Substitutions on a nanobody facing a helical, mixed-charge surface

A helical surface offers a binder few easy holds. Here, oily side chains sit among acidic, basic and polar ones, so a partner has to cover the first while matching charges and hydrogen bonds with the rest. The target is a TcdB toxin N-terminal helical domain-containing protein from Escherichia coli, possibly one domain of it, and the binder is a nanobody. The structures and binding effects described here are all computed; none has been measured in a laboratory. Residues are numbered sequentially along each chain.

Target sequence: MSPKDKKLIKILKDEIRTYISLPEKNSRKGIESLKNQASILEKLRADVSPVVQDNISEIISSLHSEYKSLKVEIDKKFM

Starting nanobody: EVQLVESGGGLVQAGGSLRLSCVASGILIDDNVLAWYRQPPGNERDWVATIIRQYTSYADSVKGRFTVSRDNAKNTLYLQMNSLEPEDTATYYCWDASRRIWGQGTLVTVSS

Predicted starting complex, target first:
């Protein structure tokens, strides 16, 4: 894995962690934003090396898992 | 030292436009992941837009009205805000993921 690839992977993970750490993500608006963040990663995935593609796929899976978990909790709260 | 400095905020009437700038110093913004966030008065900080290379993404509430872009020659990130609404009133912050730093913010007030 090249130094550029390692740096990009770290930067992508840090951006996602920053978003997930904000309280806004715990709302219906925040849940829709998680889907939009996954969308930009899908676009980037087509334009990077295979090792970065694999790491982006892991990040996207994590976002989908977070989205599903948050959606369940928010739906319960705002029945 | 590494800094992000936002500018371009102010008072604008609903339906108006503003362009925010975030000038980076001590680092280059080239292939970095950059984002805009905003904090409405008395509320929590919300995500607005992200730019990675040429790819962009927006919060649903601003899609079609806001455009994020960057000028690597000026080391500057931009947020063009059109069709502004009172609900867009907030302090706007830029965020640099590679350094995990925030700017100090610029206040945008949209009056009806």
């Amino acid at each position: 894995m090249s130094p550029k690839d390692k740096k990009l992977i770290k930067i992508l993970k840090d951006e996602i962690r920053t978003y997930i750490s904000l309280p806004e993500k715990n709302s219906r608006k925040g849940i829709e934003s998680l889907k939009n963040q996954a969308s930009i990663l899908e676009k980037l995935r087509a334009d990077v090396s295979p090792v970065v593609q694999d790491n982006i796929s892991e990040i996207i899976s994590s976002l989908h898992s977070e989205y599903k978990s948050l959606k369940v909790e928010i739906d319960k709260k705002f029945m | 030292e590494v800094q992000l400095v936002e500018s371009g905020g102010g008072l604008v009437q609903a339906g108006g436009s503003l362009r925010l700038s975030c000038v980076a110093s001590g680092i280059l913004i080239d292939d970095n992941v950059l984002a805009w966030y905003r904090q409405p008065p008395g509320n929590e900080r919300d995500w607005v837009a992200t730019i990675i290379r040429q790819y962009t993404s927006y919060a649903d509430s601003v899609k079609g009205r806001f455009t994020v872009s960057r000028d690597n020659a000026k080391n500057t990130l931009y947020l063009q805000m059109n069709s502004l609404e009172p609900e867009d009133t907030a302090t706007y912050y830029c965020w640099d993921a590679s350094r995990r730093i925030w700017g100090q913010g610029t206040l945008v007030t949209v009056s009806s």

In the starting model, the binder's CDR2 lies over target residues Ile40, Leu44 and Asp47, while CDR1 and CDR3 sit near target Ile11, Glu15 and Thr18. Each step makes substitutions in the running best, which at first is this starting design.

Step 1. Three CDR2 substitutions come together: arginine 53 to aspartate, tyrosine 55 to glycine and serine 57 to asparagine. Arg53 forms a salt bridge with target Asp47, Tyr55 covers target Ile40 and Leu44 and hydrogen-bonds to Asp47, and Ser57 hydrogen-bonds to the backbone of target Asn36. The trio is predicted to weaken binding greatly, and the running best stays. The model finds no trustworthy placement for the variant. A likely contributor is the new negative charge at 53, which would repel Asp47.

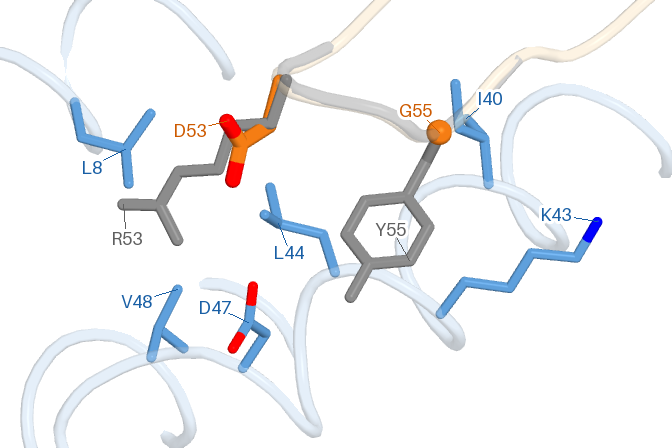
Arginine 53 to aspartate and tyrosine 55 to glycine, laid onto the earlier pose near target Leu44 and Asp47, with old side chains gray, new ones orange and target residues blue. In every panel, a dashed line is a polar contact in that particular model; only those that persist from model to model count as bonds in the text.

Step 2. Isoleucine 52 to methionine, tyrosine 55 to phenylalanine and serine 57 to glycine are made together in CDR2. Ile52 packs against target Leu12, Ile40 and Leu44; Tyr55 and Ser57 touch the residues described in step 1. This variant underperforms in silico by a large margin, so the running best is unchanged. Again no reliable pose emerges. Phenylalanine and glycine both lack the hydroxyl groups they replace, which probably costs hydrogen bonds, though the three effects cannot be separated.

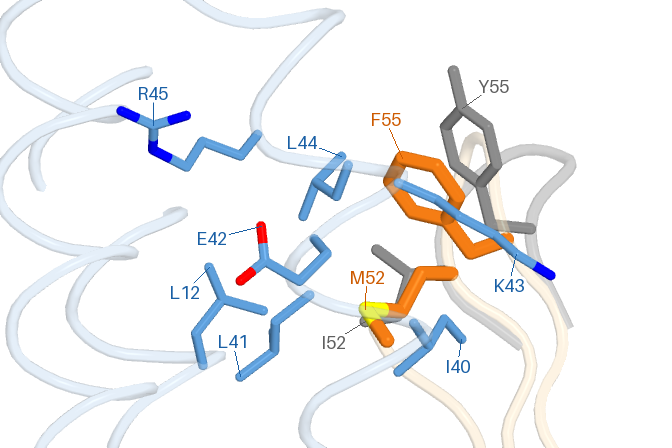
Isoleucine 52 to methionine and tyrosine 55 to phenylalanine, laid onto the earlier pose near target Leu12, Ile40 and Leu44.

Step 3. The substitutions are valine 33 to threonine in CDR1, alanine 59 to glutamine in CDR2 and tryptophan 95 to arginine in CDR3. Val33 packs on target Ile11 and Glu15, Ala59 only grazes target Ser33 and Asn36, and Trp95 hydrogen-bonds to Glu15 and packs on Thr18. Computed binding is about level, and the running best stays. Thr33 keeps Glu15 but loses Ile11, Gln59 reaches target Lys29, and Arg95 packs on and hydrogen-bonds to Thr18. Gains and losses may simply offset.

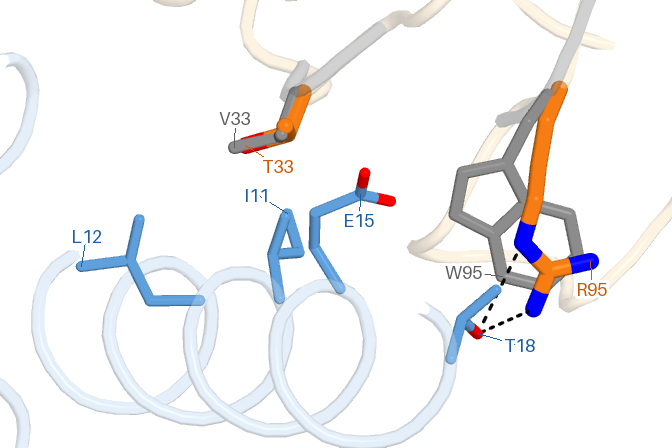
Valine 33 to threonine and tryptophan 95 to arginine, near target Ile11, Glu15 and Thr18.

Step 4. A single substitution takes arginine 53 to asparagine. Arg53 packs on target Leu44 and bonds to Asp47 through both a salt bridge and a hydrogen bond to its backbone. The variant is expected to be a far weaker binder, and the running best is kept. No dependable pose is found. With only one residue altered, the loss belongs to this position: asparagine is polar but shorter and uncharged, so it cannot form the salt bridge.

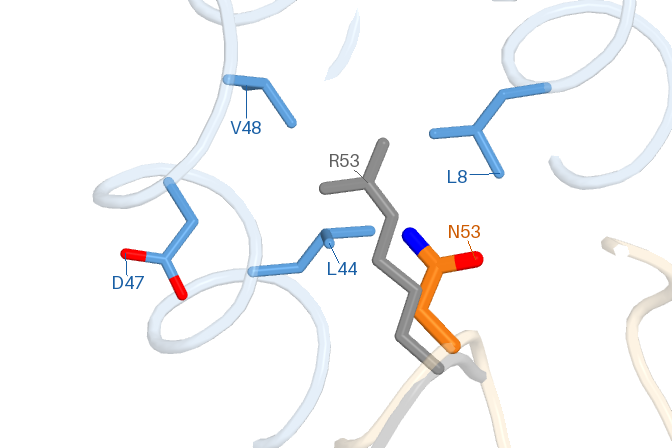
Arginine 53 to asparagine, near target Leu8, Leu44, Asp47 and Val48.

Step 5. Arginine 100 to lysine is tried alone in CDR3, where Arg100 packs on target Asp14. The prediction barely moves, and the running best stays. Lys100 packs on the same aspartate. Both side chains are long and positively charged, which probably explains the even result.

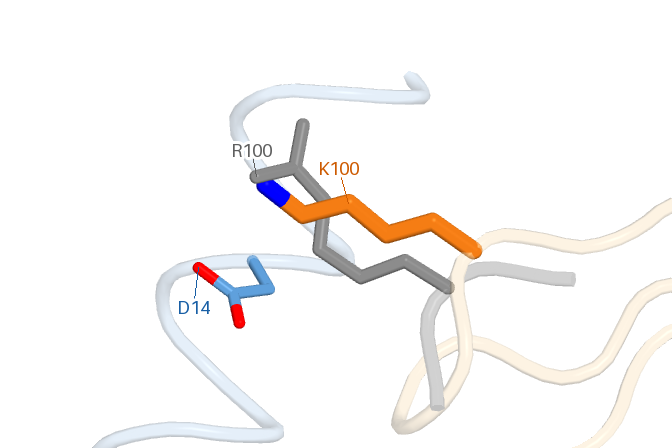
Arginine 100 to lysine, near target Asp14.

Step 6. Alanine 97 to proline is also made alone in CDR3. Ala97 packs only on target Glu15. The substitution is predicted to strengthen binding, and Pro97 is carried into the new running best. It now packs on target Ile11, Asp14 and Glu15, although Arg53 loses its salt bridge with Asp47 and Arg100 its packing on Asp14. Proline's larger nonpolar surface and stiffer backbone plausibly outweigh those losses.

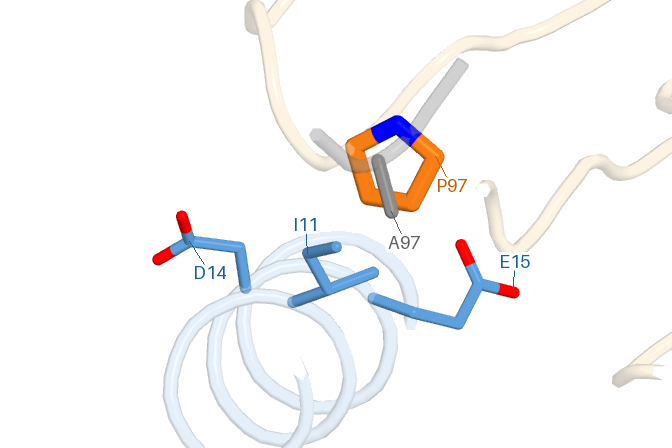
Alanine 97 to proline, near target Ile11, Asp14 and Glu15.

Step 7. Leucine 28 to isoleucine and aspartate 31 to glutamate, both in CDR1, join serine 98 to threonine in CDR3. Leu28 and Asp31 have no lasting contact with the target, while Ser98 packs on target Ile11. Together they are computed to be strongly unfavorable, and the running best stands. The modelled complex is not trustworthy, and since all three swaps are chemically mild, the earlier contacts do not explain the drop.

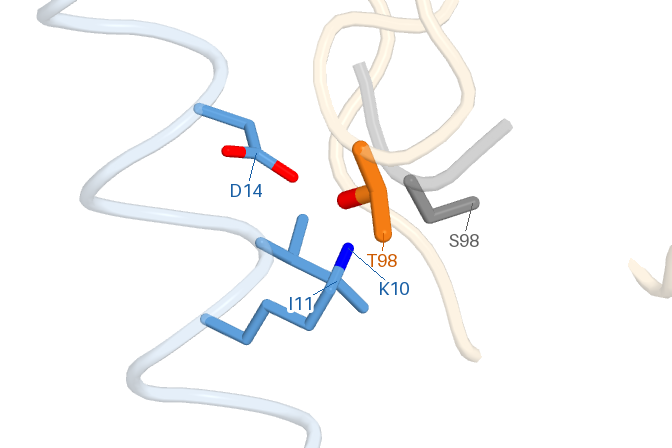
Serine 98 to threonine, laid onto the earlier pose near target Lys10, Ile11 and Asp14.

Step 8. Leucine 28 to isoleucine and serine 98 to threonine appear again, now with threonine 56 to tryptophan in CDR2. Thr56 makes only slight contact with target Ile40 and Lys43. Predicted binding falls sharply, leaving the running best in place. No pose can be relied on here either. The much bulkier tryptophan might fit poorly, but this set cannot show which substitution is at fault.

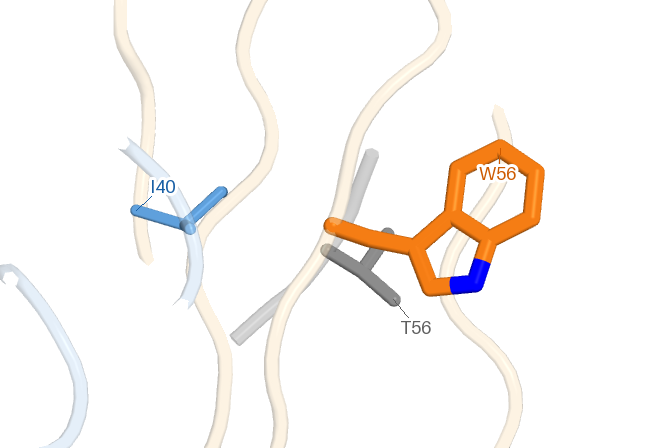
Threonine 56 to tryptophan, near target Ile40.

Step 9. Valine 33 to alanine and alanine 35 to tyrosine in CDR1 are combined with threonine 56 to leucine in CDR2. Val33 packs on target Ile11 and Glu15, Ala35 just brushes Glu15, and Thr56 lies lightly against Ile40 and Lys43. The variant is expected to be a much weaker binder, and the running best is retained. The model gives no convincing pose. One possible reason is size: tyrosine is far larger than the alanine it replaces at 35.

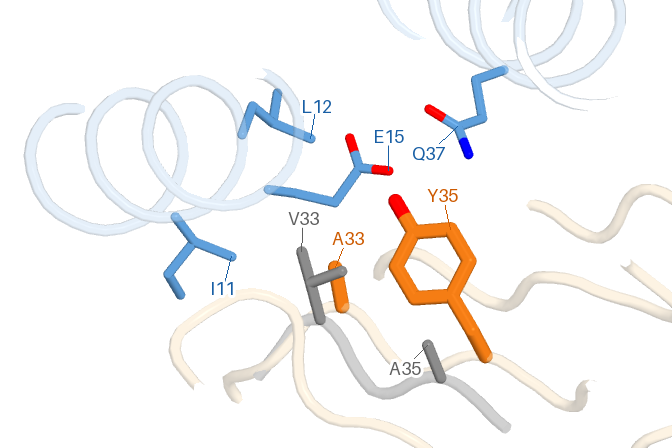
Valine 33 to alanine and alanine 35 to tyrosine, near target Ile11, Leu12, Glu15 and Gln37.

Step 10. Aspartate 31 to glutamate, tryptophan 95 to methionine and serine 98 to threonine are made together. Asp31 has no steady contact, Trp95 hydrogen-bonds to target Glu15 and packs on Thr18, and Ser98 packs on Ile11. The set outperforms the running best in silico and replaces it. Glu31 forms a salt bridge with target Lys7, Thr98 adds a hydrogen bond to the backbone of Ile11, and the binder's unchanged Arg45 pairs with target Glu24. Met95 touches little. The new opposite-charge pairs may drive the gain, but credit cannot be divided.

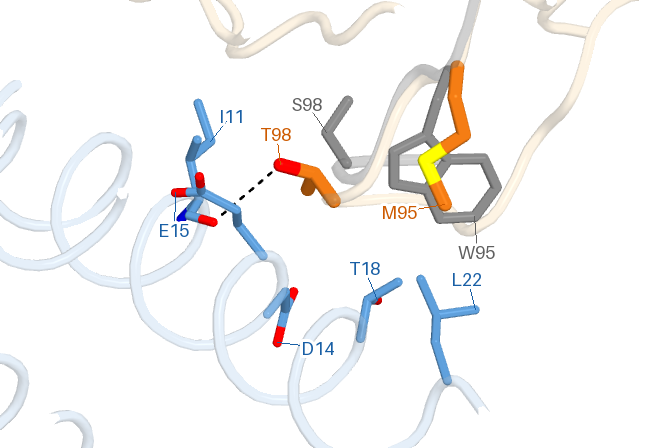
Tryptophan 95 to methionine and serine 98 to threonine, with the old binder laid onto the new pose near target Ile11, Glu15, Thr18 and Leu22.

Step 11. The substitutions are tyrosine 55 to phenylalanine, proline 97 to alanine and threonine 98 to leucine. Tyr55 packs on target Ile40, Lys43 and Leu44 and hydrogen-bonds to Asp47; Pro97 packs on Glu15, Thr18 and Tyr19, with a backbone hydrogen bond to Thr18; Thr98 holds Ile11. A large predicted loss follows, and the running best remains. No credible pose is returned. Phenylalanine and leucine cannot make the side-chain hydrogen bonds they displace, a probable part of the cost.

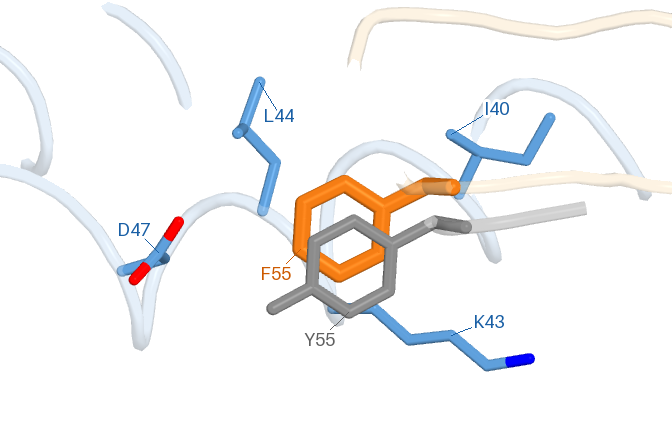
Tyrosine 55 to phenylalanine, near target Ile40, Lys43, Leu44 and Asp47.

Step 12. Threonine 50 to glutamate, isoleucine 52 to tyrosine and threonine 98 to valine are combined. Thr50 hydrogen-bonds to target Tyr19 and Gln37, Ile52 packs on Ile40, and Thr98 packs on Ile11 and hydrogen-bonds to its backbone. The trio is computed to be highly unfavorable, so the running best persists. Glu50 keeps its hydrogen bonds but sits near the like charge of target Glu15, Tyr52 shifts to Leu8, and Val98 loses its hydrogen bond. Repulsion at 50 is a reasonable suspect, among other losses.

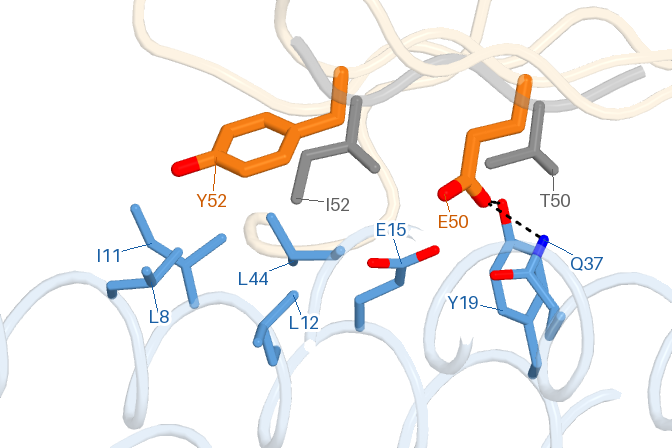
Threonine 50 to glutamate and isoleucine 52 to tyrosine, near target Leu8, Glu15, Tyr19 and Gln37.

Step 13. Three CDR2 substitutions are made: glutamine 54 to lysine, threonine 56 to tryptophan and tyrosine 58 to serine. Gln54 hydrogen-bonds to target Asp47, while Thr56 and Tyr58 make only light contact, with Ile40 and Lys43 and with Asn36 respectively. The set is predicted to bind more strongly and becomes the running best. Lys54 has no steady contact, and Trp56 and Ser58 touch as lightly as before. Elsewhere, Arg53 regains its salt bridge with Asp47 and Lys63 hydrogen-bonds to Asn36. These indirect gains may account for the improvement, but no single substitution can be credited.

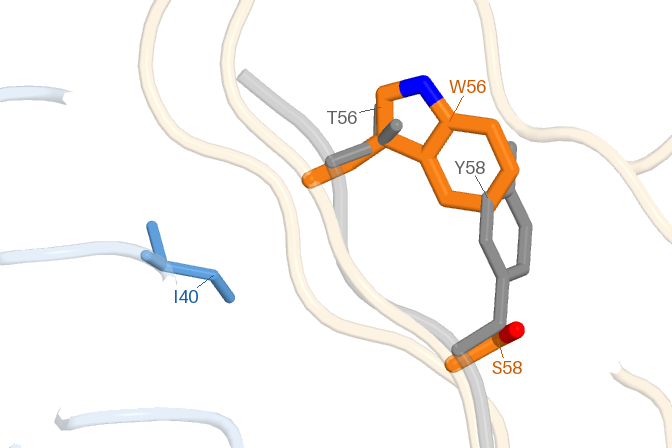
Threonine 56 to tryptophan and tyrosine 58 to serine, near target Ile40.

Step 14. Serine 58 to tyrosine, proline 97 to alanine and arginine 100 to lysine are made together. Ser58 grazes target Asn36, Pro97 packs on Glu15, Thr18 and Tyr19, and Arg100 hydrogen-bonds to Thr18 and Ser21. Binding is predicted to weaken greatly, and the running best holds. Ala97 loses Thr18 packing but keeps the backbone hydrogen bond, Lys100 keeps only the Ser21 hydrogen bond, and Arg53 loses its hydrogen bond to the backbone of Asp47. That last loss may matter, but the cause is not isolated.

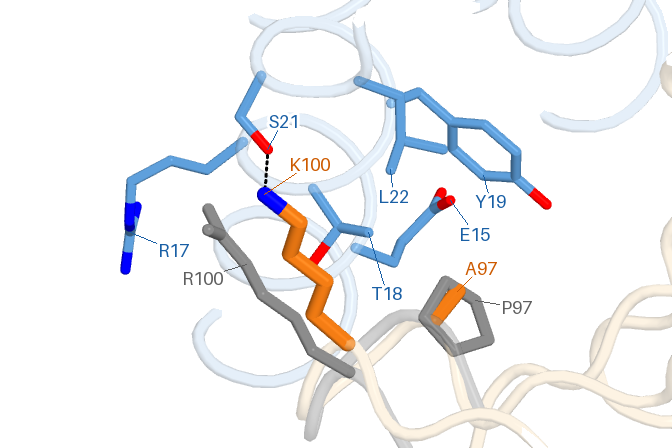
Proline 97 to alanine and arginine 100 to lysine, near target Glu15, Thr18, Tyr19 and Ser21.

Step 15. Threonine 50 to glycine, tyrosine 55 to glycine and serine 57 to aspartate are tried in CDR2. Thr50 hydrogen-bonds to target Tyr19 and Gln37, Tyr55 packs on Lys43 and Leu44 and hydrogen-bonds to Asp47, and Ser57 hydrogen-bonds to Asn36. The variant underperforms badly in silico, and the running best is untouched. No plausible pose survives. Two glycines remove the side chains that made these contacts, a likely reason for much of the loss.

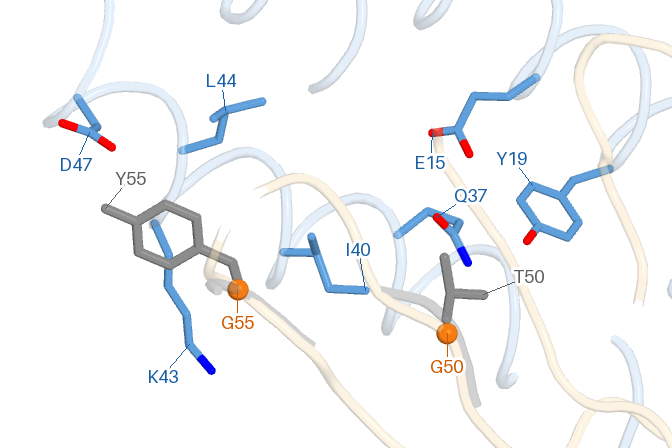
Threonine 50 to glycine and tyrosine 55 to glycine, laid onto the earlier pose near target Tyr19, Gln37, Leu44 and Asp47.

Step 16. Arginine 100 to alanine stands alone. Arg100 hydrogen-bonds to target Thr18 and Ser21 and packs on Thr18. Predicted binding is essentially unchanged, and the running best stays. Ala100 only skims Thr18, and Thr50 loses its contacts with Gln37, while the binder's Trp102 gains packing on Leu22. The arginine's polar contacts, with no opposite charge to pair with, perhaps contribute little.

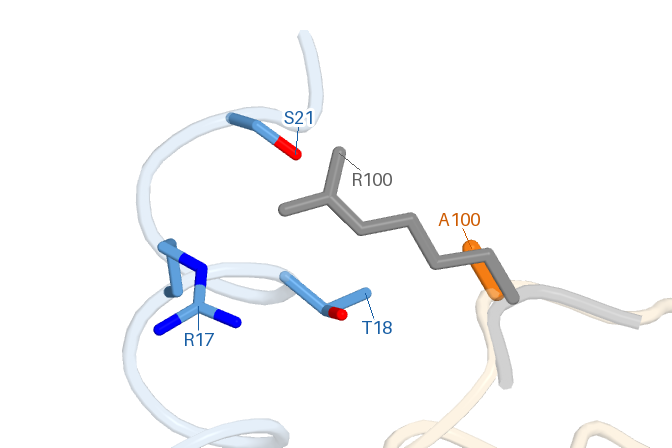
Arginine 100 to alanine, near target Arg17, Thr18 and Ser21.

The overall best is therefore the design from step 13, expected to be a far stronger binder than the start. It carries Glu31, Lys54, Trp56, Ser58, Met95, Pro97 and Thr98.

Final nanobody: EVQLVESGGGLVQAGGSLRLSCVASGILIDENVLAWYRQPPGNERDWVATIIRKYWSSADSVKGRFTVSRDNAKNTLYLQMNSLEPEDTATYYCMDPTRRIWGQGTLVTVSS

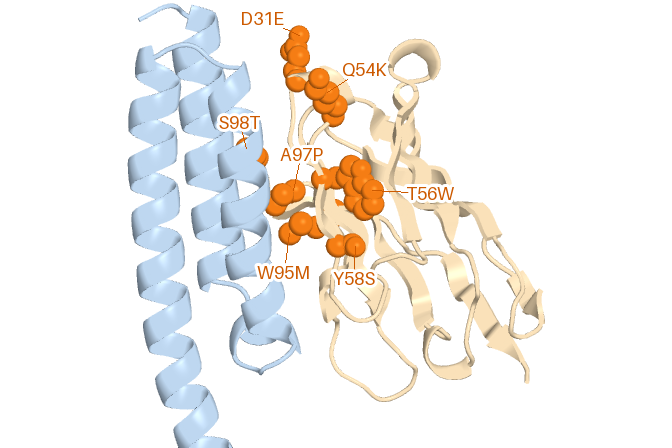
The whole final complex, with the target pale blue, the binder pale orange and the side chains that differ from the start shown as orange spheres.

What this target wants from a binder

The predictions most clearly favor arginine at 53, where target Asp47 rewards a long, positive side chain; asparagine alone fails there, and aspartate fails in company. Proline at 97 is the one clear single gain, and both sets that return it to alanine do badly.

Other lessons are less certain because substitutions came together. Tyrosine at 55 offers an aromatic face for Leu44 and a hydroxyl for Asp47, and every set with phenylalanine or glycine there falls. Small hydroxyl side chains look suited to 50 and 57, and isoleucine to 52. Threonine at 98 both packs on Ile11 and bonds to its backbone; it appears in a winning set, but also in two losing ones that share isoleucine 28.

Position 100 tolerates lysine or alanine when changed alone, and tryptophan at 95 seems dispensable. The joint gain at 54, 56 and 58 should be treated as a package, since tryptophan 56 also appears in a losing set. The predictions advise against negative charge near Asp47 or Glu15, and against trimming the CDR2 side chains that hold Leu44, Asp47 and Asn36.